A minibinder against an AraC family regulator from Orrella dioscoreae

The target, an AraC family transcriptional regulator from Orrella dioscoreae, possibly one domain of it: MPLASFLAEVASQDRLASLTRTDIGEASQQAAMLDCVERRYYQTASGSYHGRFERFAVSGLSFCRESQCRSIMRLIAMPDDLVTLFLPSDRSAMRVGVRELGPGTVAFQPGASQFDVYTRDESEVTFLLVDAQRFQRAALGMDEALWAPRLAQGGLLHLRNQDFLRQVVSQALQAAPQWLSTDQNADWQDSLARATLSALLQELGAAADAQEPGGRAFLGHLHAWRMASRARDFIEASVHRRLTVMDVCLELGVSRRTLQDVFHRVLDMNPVAYLRMVRLNRARQELCNPGLPLPTVGEIAARWGFLHPSQFSVDYQRMFGELPSQTLRRSAGLPVVPPRAAAPRPADRAGAHDARGR

The starting binder, 75 residues long: GIKELVEEIKVAAKPPKFLAKVQIWELKGFIERIKNKAKEEGEGIEEVEEAEELYDDLVQYLKDNGLYDEFKEVL

Modelled complex:
Amino acid sequence: MPLASFLAEVASQDRLASLTRTDIGEASQQAAMLDCVERRYYQTASGSYHGRFERFAVSGLSFCRESQCRSIMRLIAMPDDLVTLFLPSDRSAMRVGVRELGPGTVAFQPGASQFDVYTRDESEVTFLLVDAQRFQRAALGMDEALWAPRLAQGGLLHLRNQDFLRQVVSQALQAAPQWLSTDQNADWQDSLARATLSALLQELGAAADAQEPGGRAFLGHLHAWRMASRARDFIEASVHRRLTVMDVCLELGVSRRTLQDVFHRVLDMNPVAYLRMVRLNRARQELCNPGLPLPTVGEIAARWGFLHPSQFSVDYQRMFGELPSQTLRRSAGLPVVPPRAAAPRPADRAGAHDARGR
Amino acid sequence: GIKELVEEIKVAAKPPKFLAKVQIWELKGFIERIKNKAKEEGEGIEEVEEAEELYDDLVQYLKDNGLYDEFKEVL
């Protein structure tokens, strides 16, 4: 047996096909469902969270679909060895970096890329993960002029059949239980991955009207987006410190007014609200996956910059629909004590808290 | 080529049938590219006709084997 053939067969045997289908109650847990890609999800709109994650993984290719009932911001870093293609459902709004996606438009991101994805309201995202070398060889072999720039920087692509990717992923997920119940070797996985990639590359073309090169409105949006991205990067790099909006302004060399204008334009929220949203999401992520020894709610609140534990609990419950103590007890395997509601509570029907003063 | 792909689809049209469905999408993509090239260059009509005959042969094979209803969504 040639060594190259042996090594290929050994690698194939190490990649078993799998199907994951899970309902998820918290955004960072949904991000963690895809362990091969670094993802951070922030819930950006108030309310209880319900999401769903589905993945049918075969050798070199994953068919994925996920949904969530709340607006979220996704910060994503692709590993070197995977590329992704993704689009929202027709009823969902999606922004990838500075670009809003239209119907029939697919976003492509190469290995080692970093990007943000924002979805508003209830949304569903359909995506593929593909081995980066396999994708590169197939794409360049088909059309080097189309693919060389996109493999370097990513980009938007047009689907000739705008339902194609949703159909492929939906049918793959539907068929997966039957595939997994048969005693199949790796040959069917490679055949499926190869055929899917070939079909996909034939459906993709240049996004003719998705590019707005050099227009004054686009350049203004790009400038604002770059500034928001710098602010976000600074906040993420400084998450272990207590930041103020002034600290962000000083780092970027901009006024509070400029930062506020940029955040409203790009993120649809003011900087104070953005920082609070980040802090609440980071606290929730720790409450959902606490370290040992088990921290108190108060310790977690303080770590994420909340000075007053009772106000933290109010803000947390408003944002996520449960108390931080309920989150912590559930994740630690302790019994979740229902709120003491057996006696009538005078304010329950009128208990919407005023958002001011948080 | 397309002739080989059609034969692969016939083999894959056994449970589980999803691979054959993916290969039908692939086949349709190849046929569309052949048609577009012929239209742009004003030649290659014989290749288009051969591709369409192979596609029709595949559809008939699926009908003859009681598989048409399962594959009609991708055809």
């Amino acid at each position: 047996m040639p060594l190259a053939s042996f090594l290929a067969e050994v690698a194939s045997q190490d990649r078993l096909a799998s199907l994951t289908r899970t309902d998820i109650g918290e955004a960072s847990q949904q991000a963690a469902m895809l362990d091969c890609v670094e993802r951070r999800y922030y819930q950006t709109a108030s309310g209880s969270y319900h999401g769903r994650f589905e993945r049918f993984a075969v050798s070199g290719l994953s068919f994925c679909r996920e949904s969530q009932c709340r607006s979220i911001m996704r910060l994503i870093a692709m590993p070197d060895d995977l590329v992704t293609l993704f689009l929202p459902s027709d009823r969902s709004a999606m922004r990838v970096g500075v670009r809003e996606l239209g119907p029939g438009t697919v976003a492509f991101q190469p290995g080692a890329s970093q990007f943000d994805v924002y979805t508003r309201d209830e949304s569903e995202v359909t995506f593929l993960l593909v081995d980066a070398q396999r994708f590169q060889r197939a794409a360049l072999g088909m059309d080097e002029a189309l693919w060389a720039p996109r493999l370097a920087q990513g980009g938007l692509l047009h689907l000739r059949n705008q339902d194609f990717l949703r159909q492929v992923v939906s049918q793959a997920l539907q068929a997966a239980p039957q595939w997994l119940s048969t005693d199949q070797n790796a040959d069917w996985q490679d055949s499926l991955a190869r055929a899917t990639l070939s079909a996909l590359l034939q459906e993709l073309g240049a996004a003719a009207d998705a590019q707005e090169p050099g227009g004054r409105a686009f350049l203004g949006h790009l400038h604002a987006w770059r500034m928001a991205s710098r602010a976000r990067d600074f906040i993420e790099a400084s998450v272990h410190r207590r930041l103020t909006v002034m600290d962000v302004c000083l780092e970027l060399g901009v006024s509070r007014r400029t930062l506020q204008d940029v955040f409203h334009r790009v993120l649809d929220m003011n900087p104070v609200a953005y920082l609070r949203m980040v802090r609440l999401n980071r606290a929730r992520q720790e409450l959902c996956n606490p370290g040992l020894p088990l921290p108190t709610v108060g310790e977690i609140a303080a770590r994420w910059g909340f000075l007053h534990p009772s106000q933290f609990s109010v803000d947390y419950q408003r944002m996520f629909g449960e108390l931080p103590s309920q989150t912590l007890r559930r994740s630690a395997g302790l019994p979740v004590v229902p709120p003491r509601a057996a006696a009538p509570r005078p304010a329950d029907r009128a208990g919407a808290h005023d958002a001011r003063g948080r | 080529g397309i002739k080989e792909l059609v034969e692969e689809i016939k083999v894959a049209a056994k449970p589980p049938k999803f691979l054959a469905k993916v290969q039908i999408w692939e086949l349709k993509g190849f046929i569309e590219r052949i048609k577009n090239k012929a239209k742009e260059e004003g030649e290659g009509i014989e290749e288009v006709e051969e591709a369409e005959e192979l596609y029709d042969d595949l559809v008939q094979y699926l009908k003859d084997n009681g598989l048409y209803d399962e594959f009609k969504e991708v055809l």

The site is a mostly helical surface of the target. Binder Pro16, in a loop, lies against target Gln178 and Trp179. Along the binder's second helix, Phe18 and Leu19 cover a largely nonpolar patch around target Trp179 and Leu192, Val22 meets Ala195, Trp25 rests on Phe164 and Val168, Glu26 reaches Ser198, and Phe30 and Arg33 touch Gln202. All structures and binding outcomes here are computed, not measured. Each mutant is made from the running best and compared with it.

Glu26Lys makes the starting design far less likely to bind, by the model. The glutamate hydrogen-bonds to target Ser198 and lies against Ala199. Lysine reverses the charge and cannot accept a hydrogen bond. Either could matter, but the mutant cannot be placed reliably on the target.

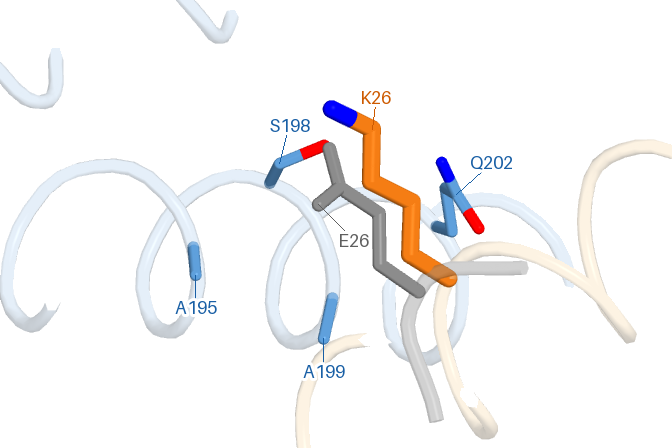
Glu26Lys near target Ser198 and Ala199, with the old side chain gray, the new one orange and target residues blue. Each close-up shows one of several predicted models, with close polar atoms joined by dashes; a bond that most other predictions lack is treated as absent in the text.

Phe18Ile is predicted to be more likely to bind and becomes the running best. Isoleucine keeps the ring's contacts with target Gln171, Ala172, Ala175, Trp179 and Leu192 and adds Trp188, while binder Glu73 gains a hydrogen bond to Gln171. A smaller, branched side chain may let the helix settle more comfortably.

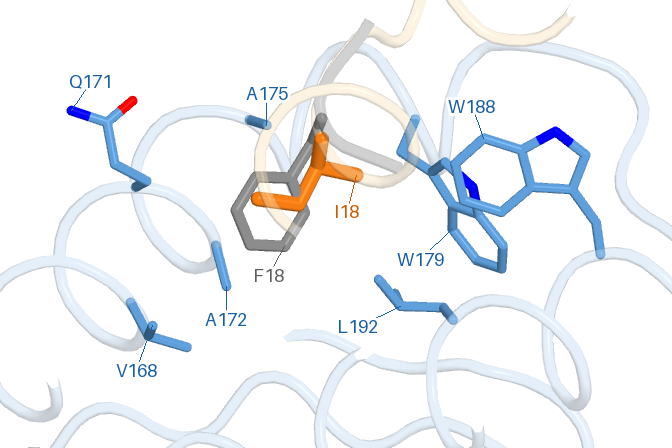
Phe18Ile among target Gln171, Trp179, Trp188 and Leu192.

With Glu26Leu, the model finds binding less likely. Leucine still lies against target Ser198 and Ala199 and also reaches Gln202, with a backbone hydrogen bond there. The hydrogen bond to Ser198 is gone, however, and the new contacts apparently do not make up for the carboxylate.

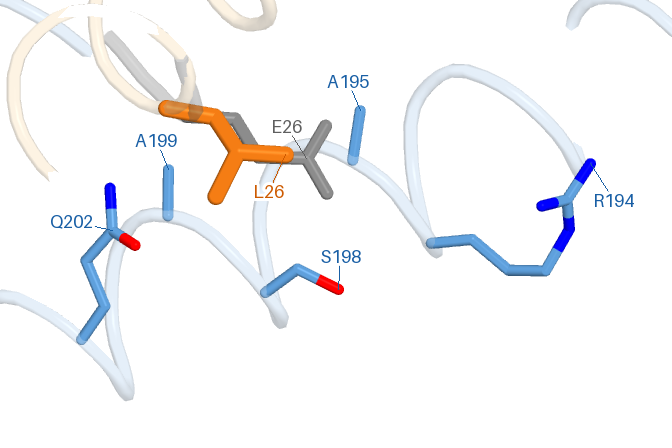
Glu26Leu beside target Ser198, Ala199 and Gln202.

Leu19Tyr is far less likely to bind, by the model. The leucine sits against target Trp188, Ser191 and Leu192, whereas the mutant has no dependable bound structure. A longer, rigid ring with a polar tip may not fit this space.

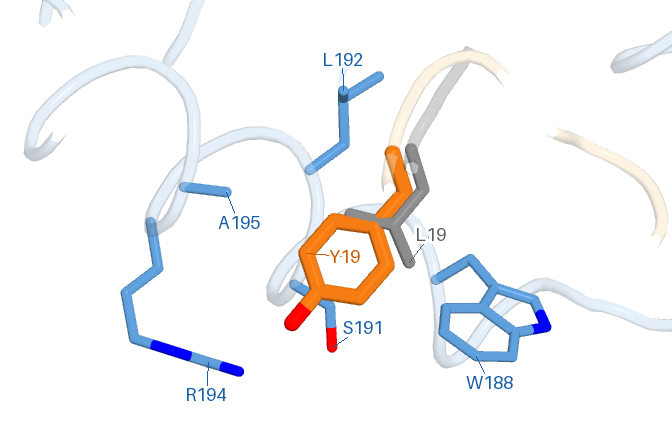
Leu19Tyr with target Trp188, Ser191 and Leu192.

Trp25Val leaves the predicted chance of binding about the same and is not kept. Tryptophan spans target Phe164, Gln167, Val168 and Gln171, while valine touches Phe164 and Ala199. Other contacts shift both ways: binder Val22 picks up target Val168, for instance, and binder Ile18 loses Ala175. The large ring seems dispensable when a nonpolar group replaces it.

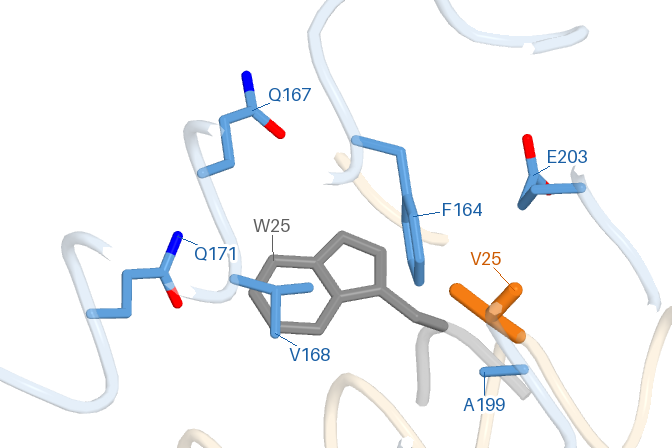
Trp25Val near target Phe164, Val168 and Ala199.

Glu26Lys, now alongside Ile18, is again far less likely to bind in the model. No reliable complex replaces the one in which glutamate bonds to target Ser198, so the improvement at position 18 does not rescue the charge reversal.

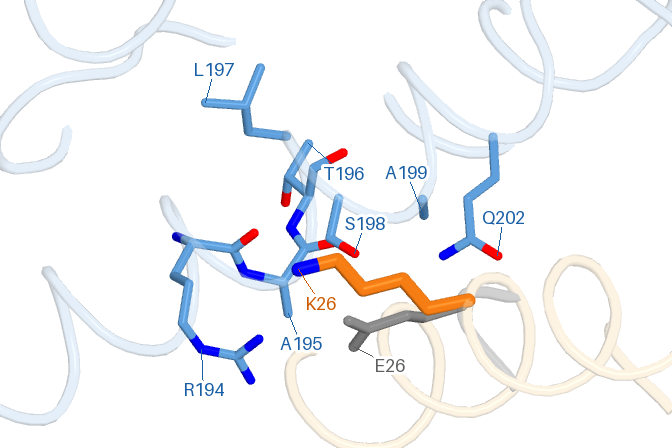
Glu26Lys laid onto the earlier design's pose, near target Arg194, Ser198 and Ala199.

The model rates Gln23Leu more likely to bind, and the change is carried forward. On the binder's second helix, glutamine only grazes target Ala195, whereas leucine rests against it, a suitable partner for a methyl group. Among other shifts, binder Glu8 gains a hydrogen bond to target Ser191 and binder Phe30 loses its backbone bond to Gln202, so the effect may not be purely local.

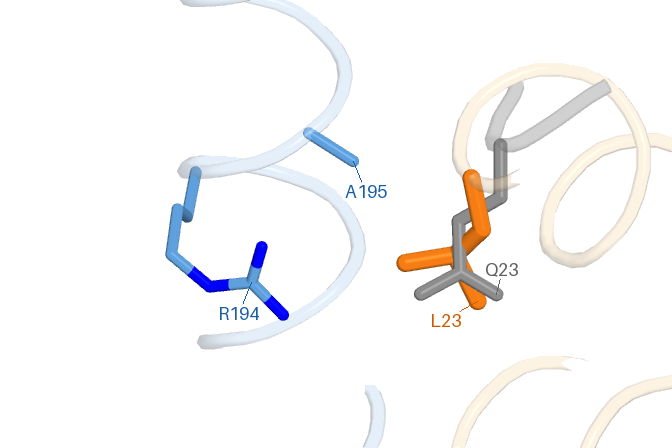
Gln23Leu beside target Arg194 and Ala195.

Ile18Thr makes binding far less likely, by the model. Threonine retains contact with target Gln171 and Trp179 and even hydrogen-bonds to the Gln171 backbone, but binder Leu19 loses Trp179 and Trp188. The new bond probably cannot repay the lost packing and the cost of taking a hydroxyl out of water.

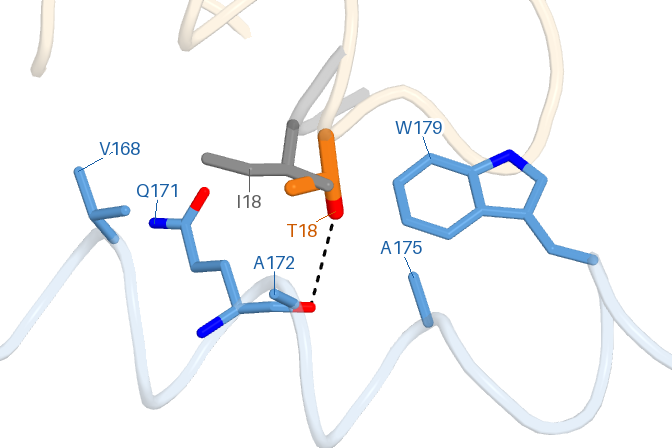
Ile18Thr with target Gln171, Ala175 and Trp179.

Pro16Ser is predicted to be much less likely to bind. Proline lies against target Ala175, Gln178 and Trp179, while serine meets Trp188 instead. Despite some gains elsewhere, binder Glu8 loses its bond to Ser191 and binder Leu19 leaves Trp179. Proline's ring plausibly supplies both nonpolar surface and a restraint on the loop.

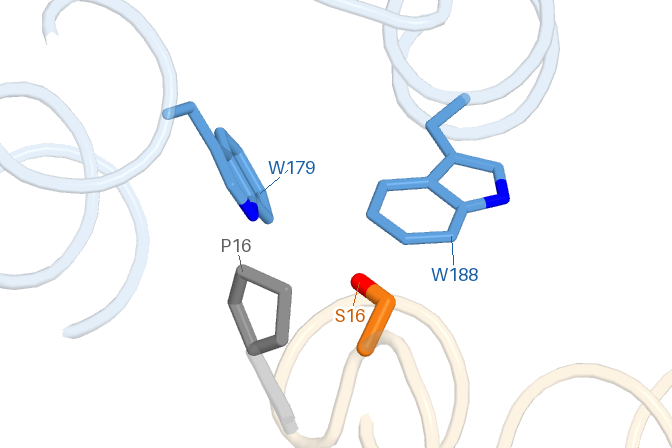
Pro16Ser near target Trp179 and Trp188, with the old binder laid onto the new pose.

Ile18Phe is about as likely to bind as the running best, by the model, and isoleucine stays. The restored ring adds target Val168 and Ala172 to Gln171 and Trp179, but binder Pro16 loses Ala175 and binder Leu19 loses Trp179. Isoleucine's earlier advantage may depend on the rest of the design, which now includes Leu23.

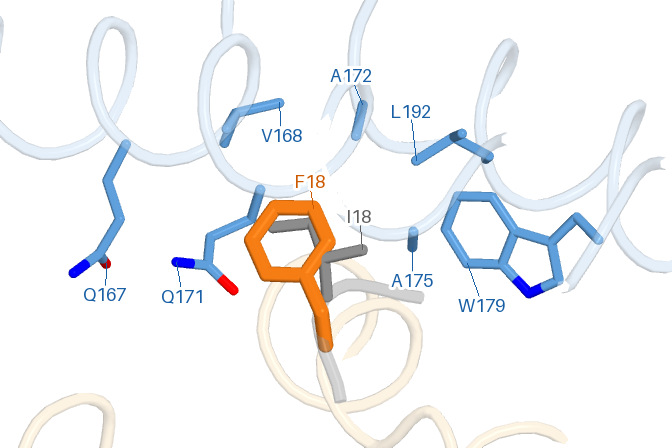
Ile18Phe among target Val168, Gln171, Ala172 and Trp179.

For Trp25Glu, modelled binding is far less likely. Tryptophan covers target Phe164 and Val168, and the mutant finds no convincing placement. Since valine is tolerated here, the likelier cause is a charge facing nonpolar residues rather than the loss of bulk.

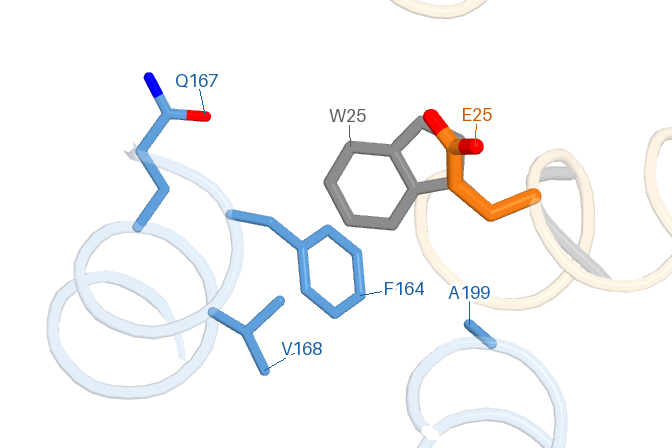
Trp25Glu beside target Phe164 and Val168.

Glu26Ser is far less likely to bind, according to the model. In the running best, glutamate forms a salt bridge with target Arg194 as well as its hydrogen bond to Ser198. Serine keeps a bond to Ser198 but loses the bridge, and binder Glu8 loses its bond to Ser191. This suggests that hydrogen bonding at position 26 is insufficient without the charge.

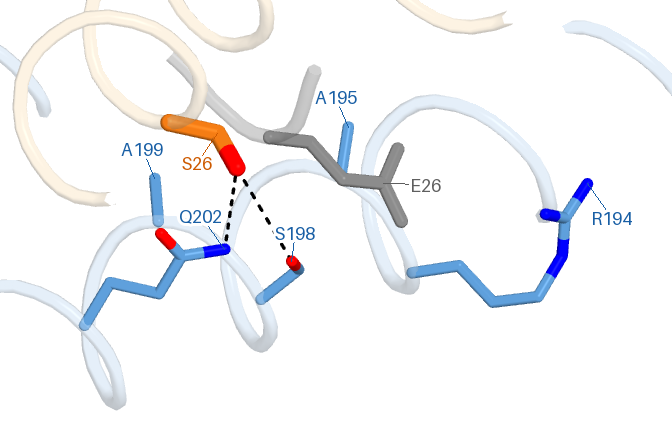
Glu26Ser with target Arg194, Ser198 and Ala199.

Glu26His also comes out far less likely to bind in the model, with no trustworthy position on the target. Histidine can form hydrogen bonds, but its mostly neutral ring is presumably a poor substitute for a carboxylate beside target Arg194.

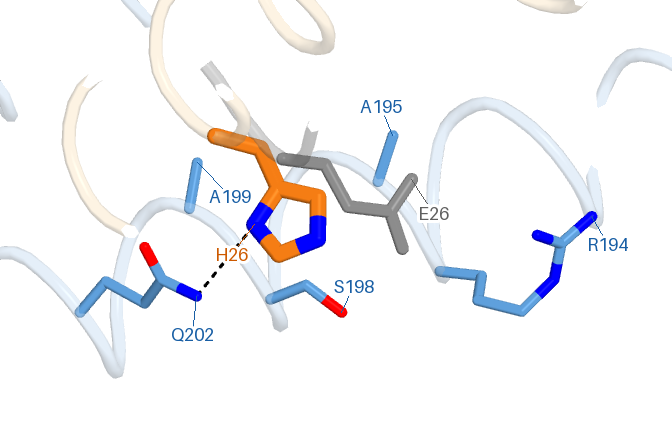
Glu26His near target Arg194, Ala195 and Ser198.

Glu26Lys, made with both Ile18 and Leu23 present, remains far less likely to bind in the prediction. The mutant's placement is again uncertain, but the glutamate's salt bridge suggests a reason: lysine would turn attraction to target Arg194 into repulsion.

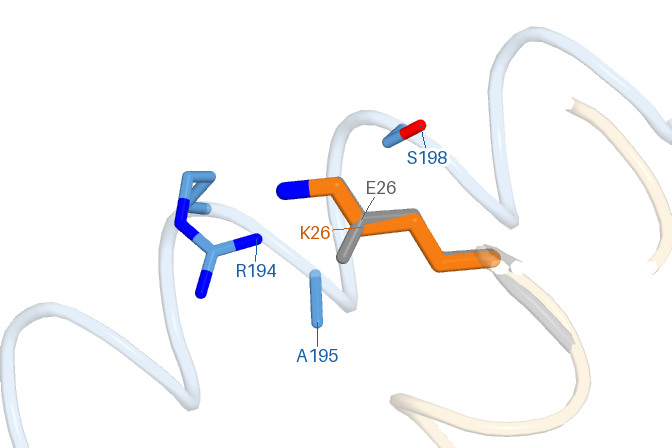
Glu26Lys laid onto the earlier design's pose, beside target Arg194, Ala195 and Ser198.

Ile18Leu is less likely to bind, by the model. Leucine keeps target Gln171 and reaches Ala172, Ala175 and Leu192, but gives up Trp179, and binder Glu8 loses its bond to Ser191. The two side chains are equal in size, so shape probably makes the difference.

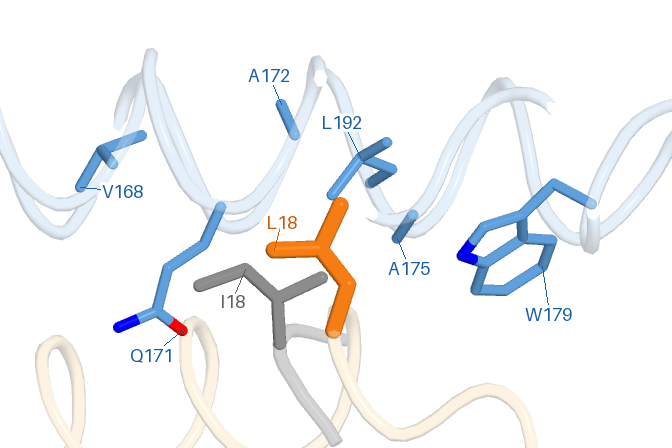
Ile18Leu among target Gln171, Ala175, Trp179 and Leu192.

With Leu23Ile, the model finds binding far more likely, and the mutant becomes the running best. Leucine rests on target Ala195, while its isomer only brushes Ser191, Arg194 and Ala195. These local contacts do not explain the gain. A small shift of the helix may contribute, since binder Trp25 now reaches target Asn161 and Ala199, and binder Arg33 reaches Met142.

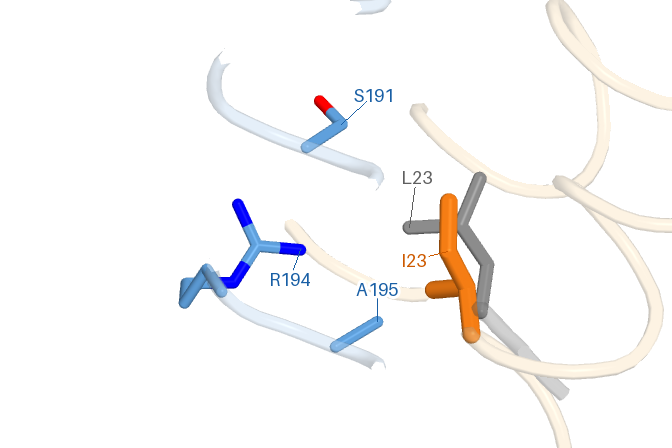
Leu23Ile beside target Ser191, Arg194 and Ala195.

Glu8Tyr, in the binder's first helix, is predicted to be far less likely to bind. Glutamate hydrogen-bonds to target Ser191 and forms a salt bridge with Arg194. Tyrosine keeps the hydrogen bond and lies against Ser191, but cannot make the bridge. Packing elsewhere shifts both ways, and the lost charge is the likeliest cause.

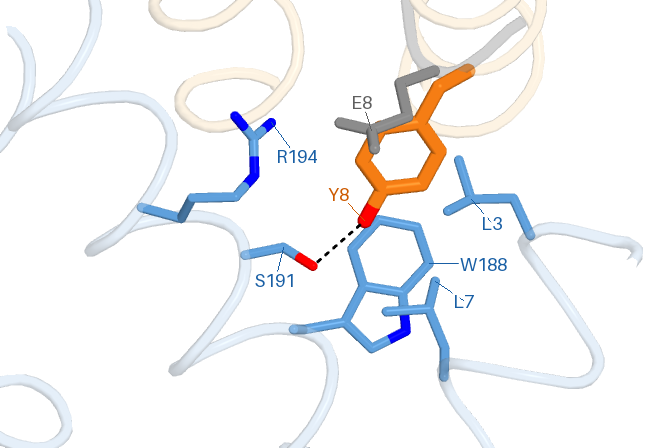
Glu8Tyr near target Trp188, Ser191 and Arg194.

The best design overall carries Phe18Ile/Gln23Ile and is far more likely to bind than the start, by the model, with a confidently predicted interface. Its sequence: GIKELVEEIKVAAKPPKILAKVIIWELKGFIERIKNKAKEEGEGIEEVEEAEELYDDLVQYLKDNGLYDEFKEVL

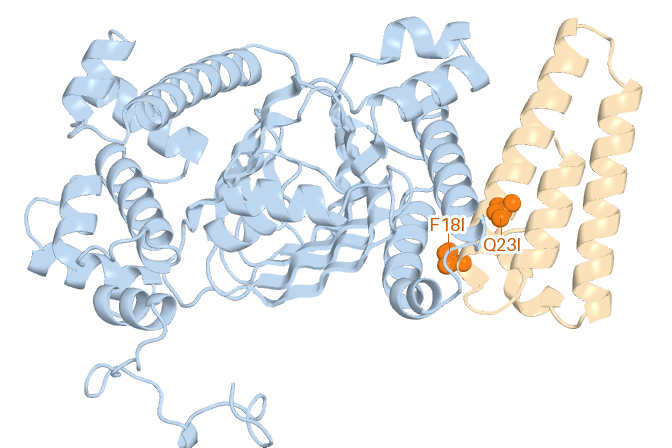
The final complex, with the target pale blue, the binder pale orange and the side chains of Phe18Ile/Gln23Ile as orange spheres.

The predictions favor a binder that lays a nonpolar helix face along this target and offers negative charge to target Arg194. Binder Glu8 and Glu26 supply that charge. Neutral replacements fare worse even when they keep a hydrogen bond, and lysine at 26 fares far worse each time. The nonpolar face calls for proline at binder position 16 and isoleucine or phenylalanine at 18, both against target Trp179, and leucine at 19 against Trp188 and Leu192. It continues through Val22, which no mutant tests, to tryptophan or valine at 25 over target Phe164. At the edge, position 23 does best with isoleucine, although it hardly meets the target. The predictions argue against hydroxyl-bearing side chains at 16, 18 and 19, against glutamate at 25, and against treating leucine and isoleucine as interchangeable.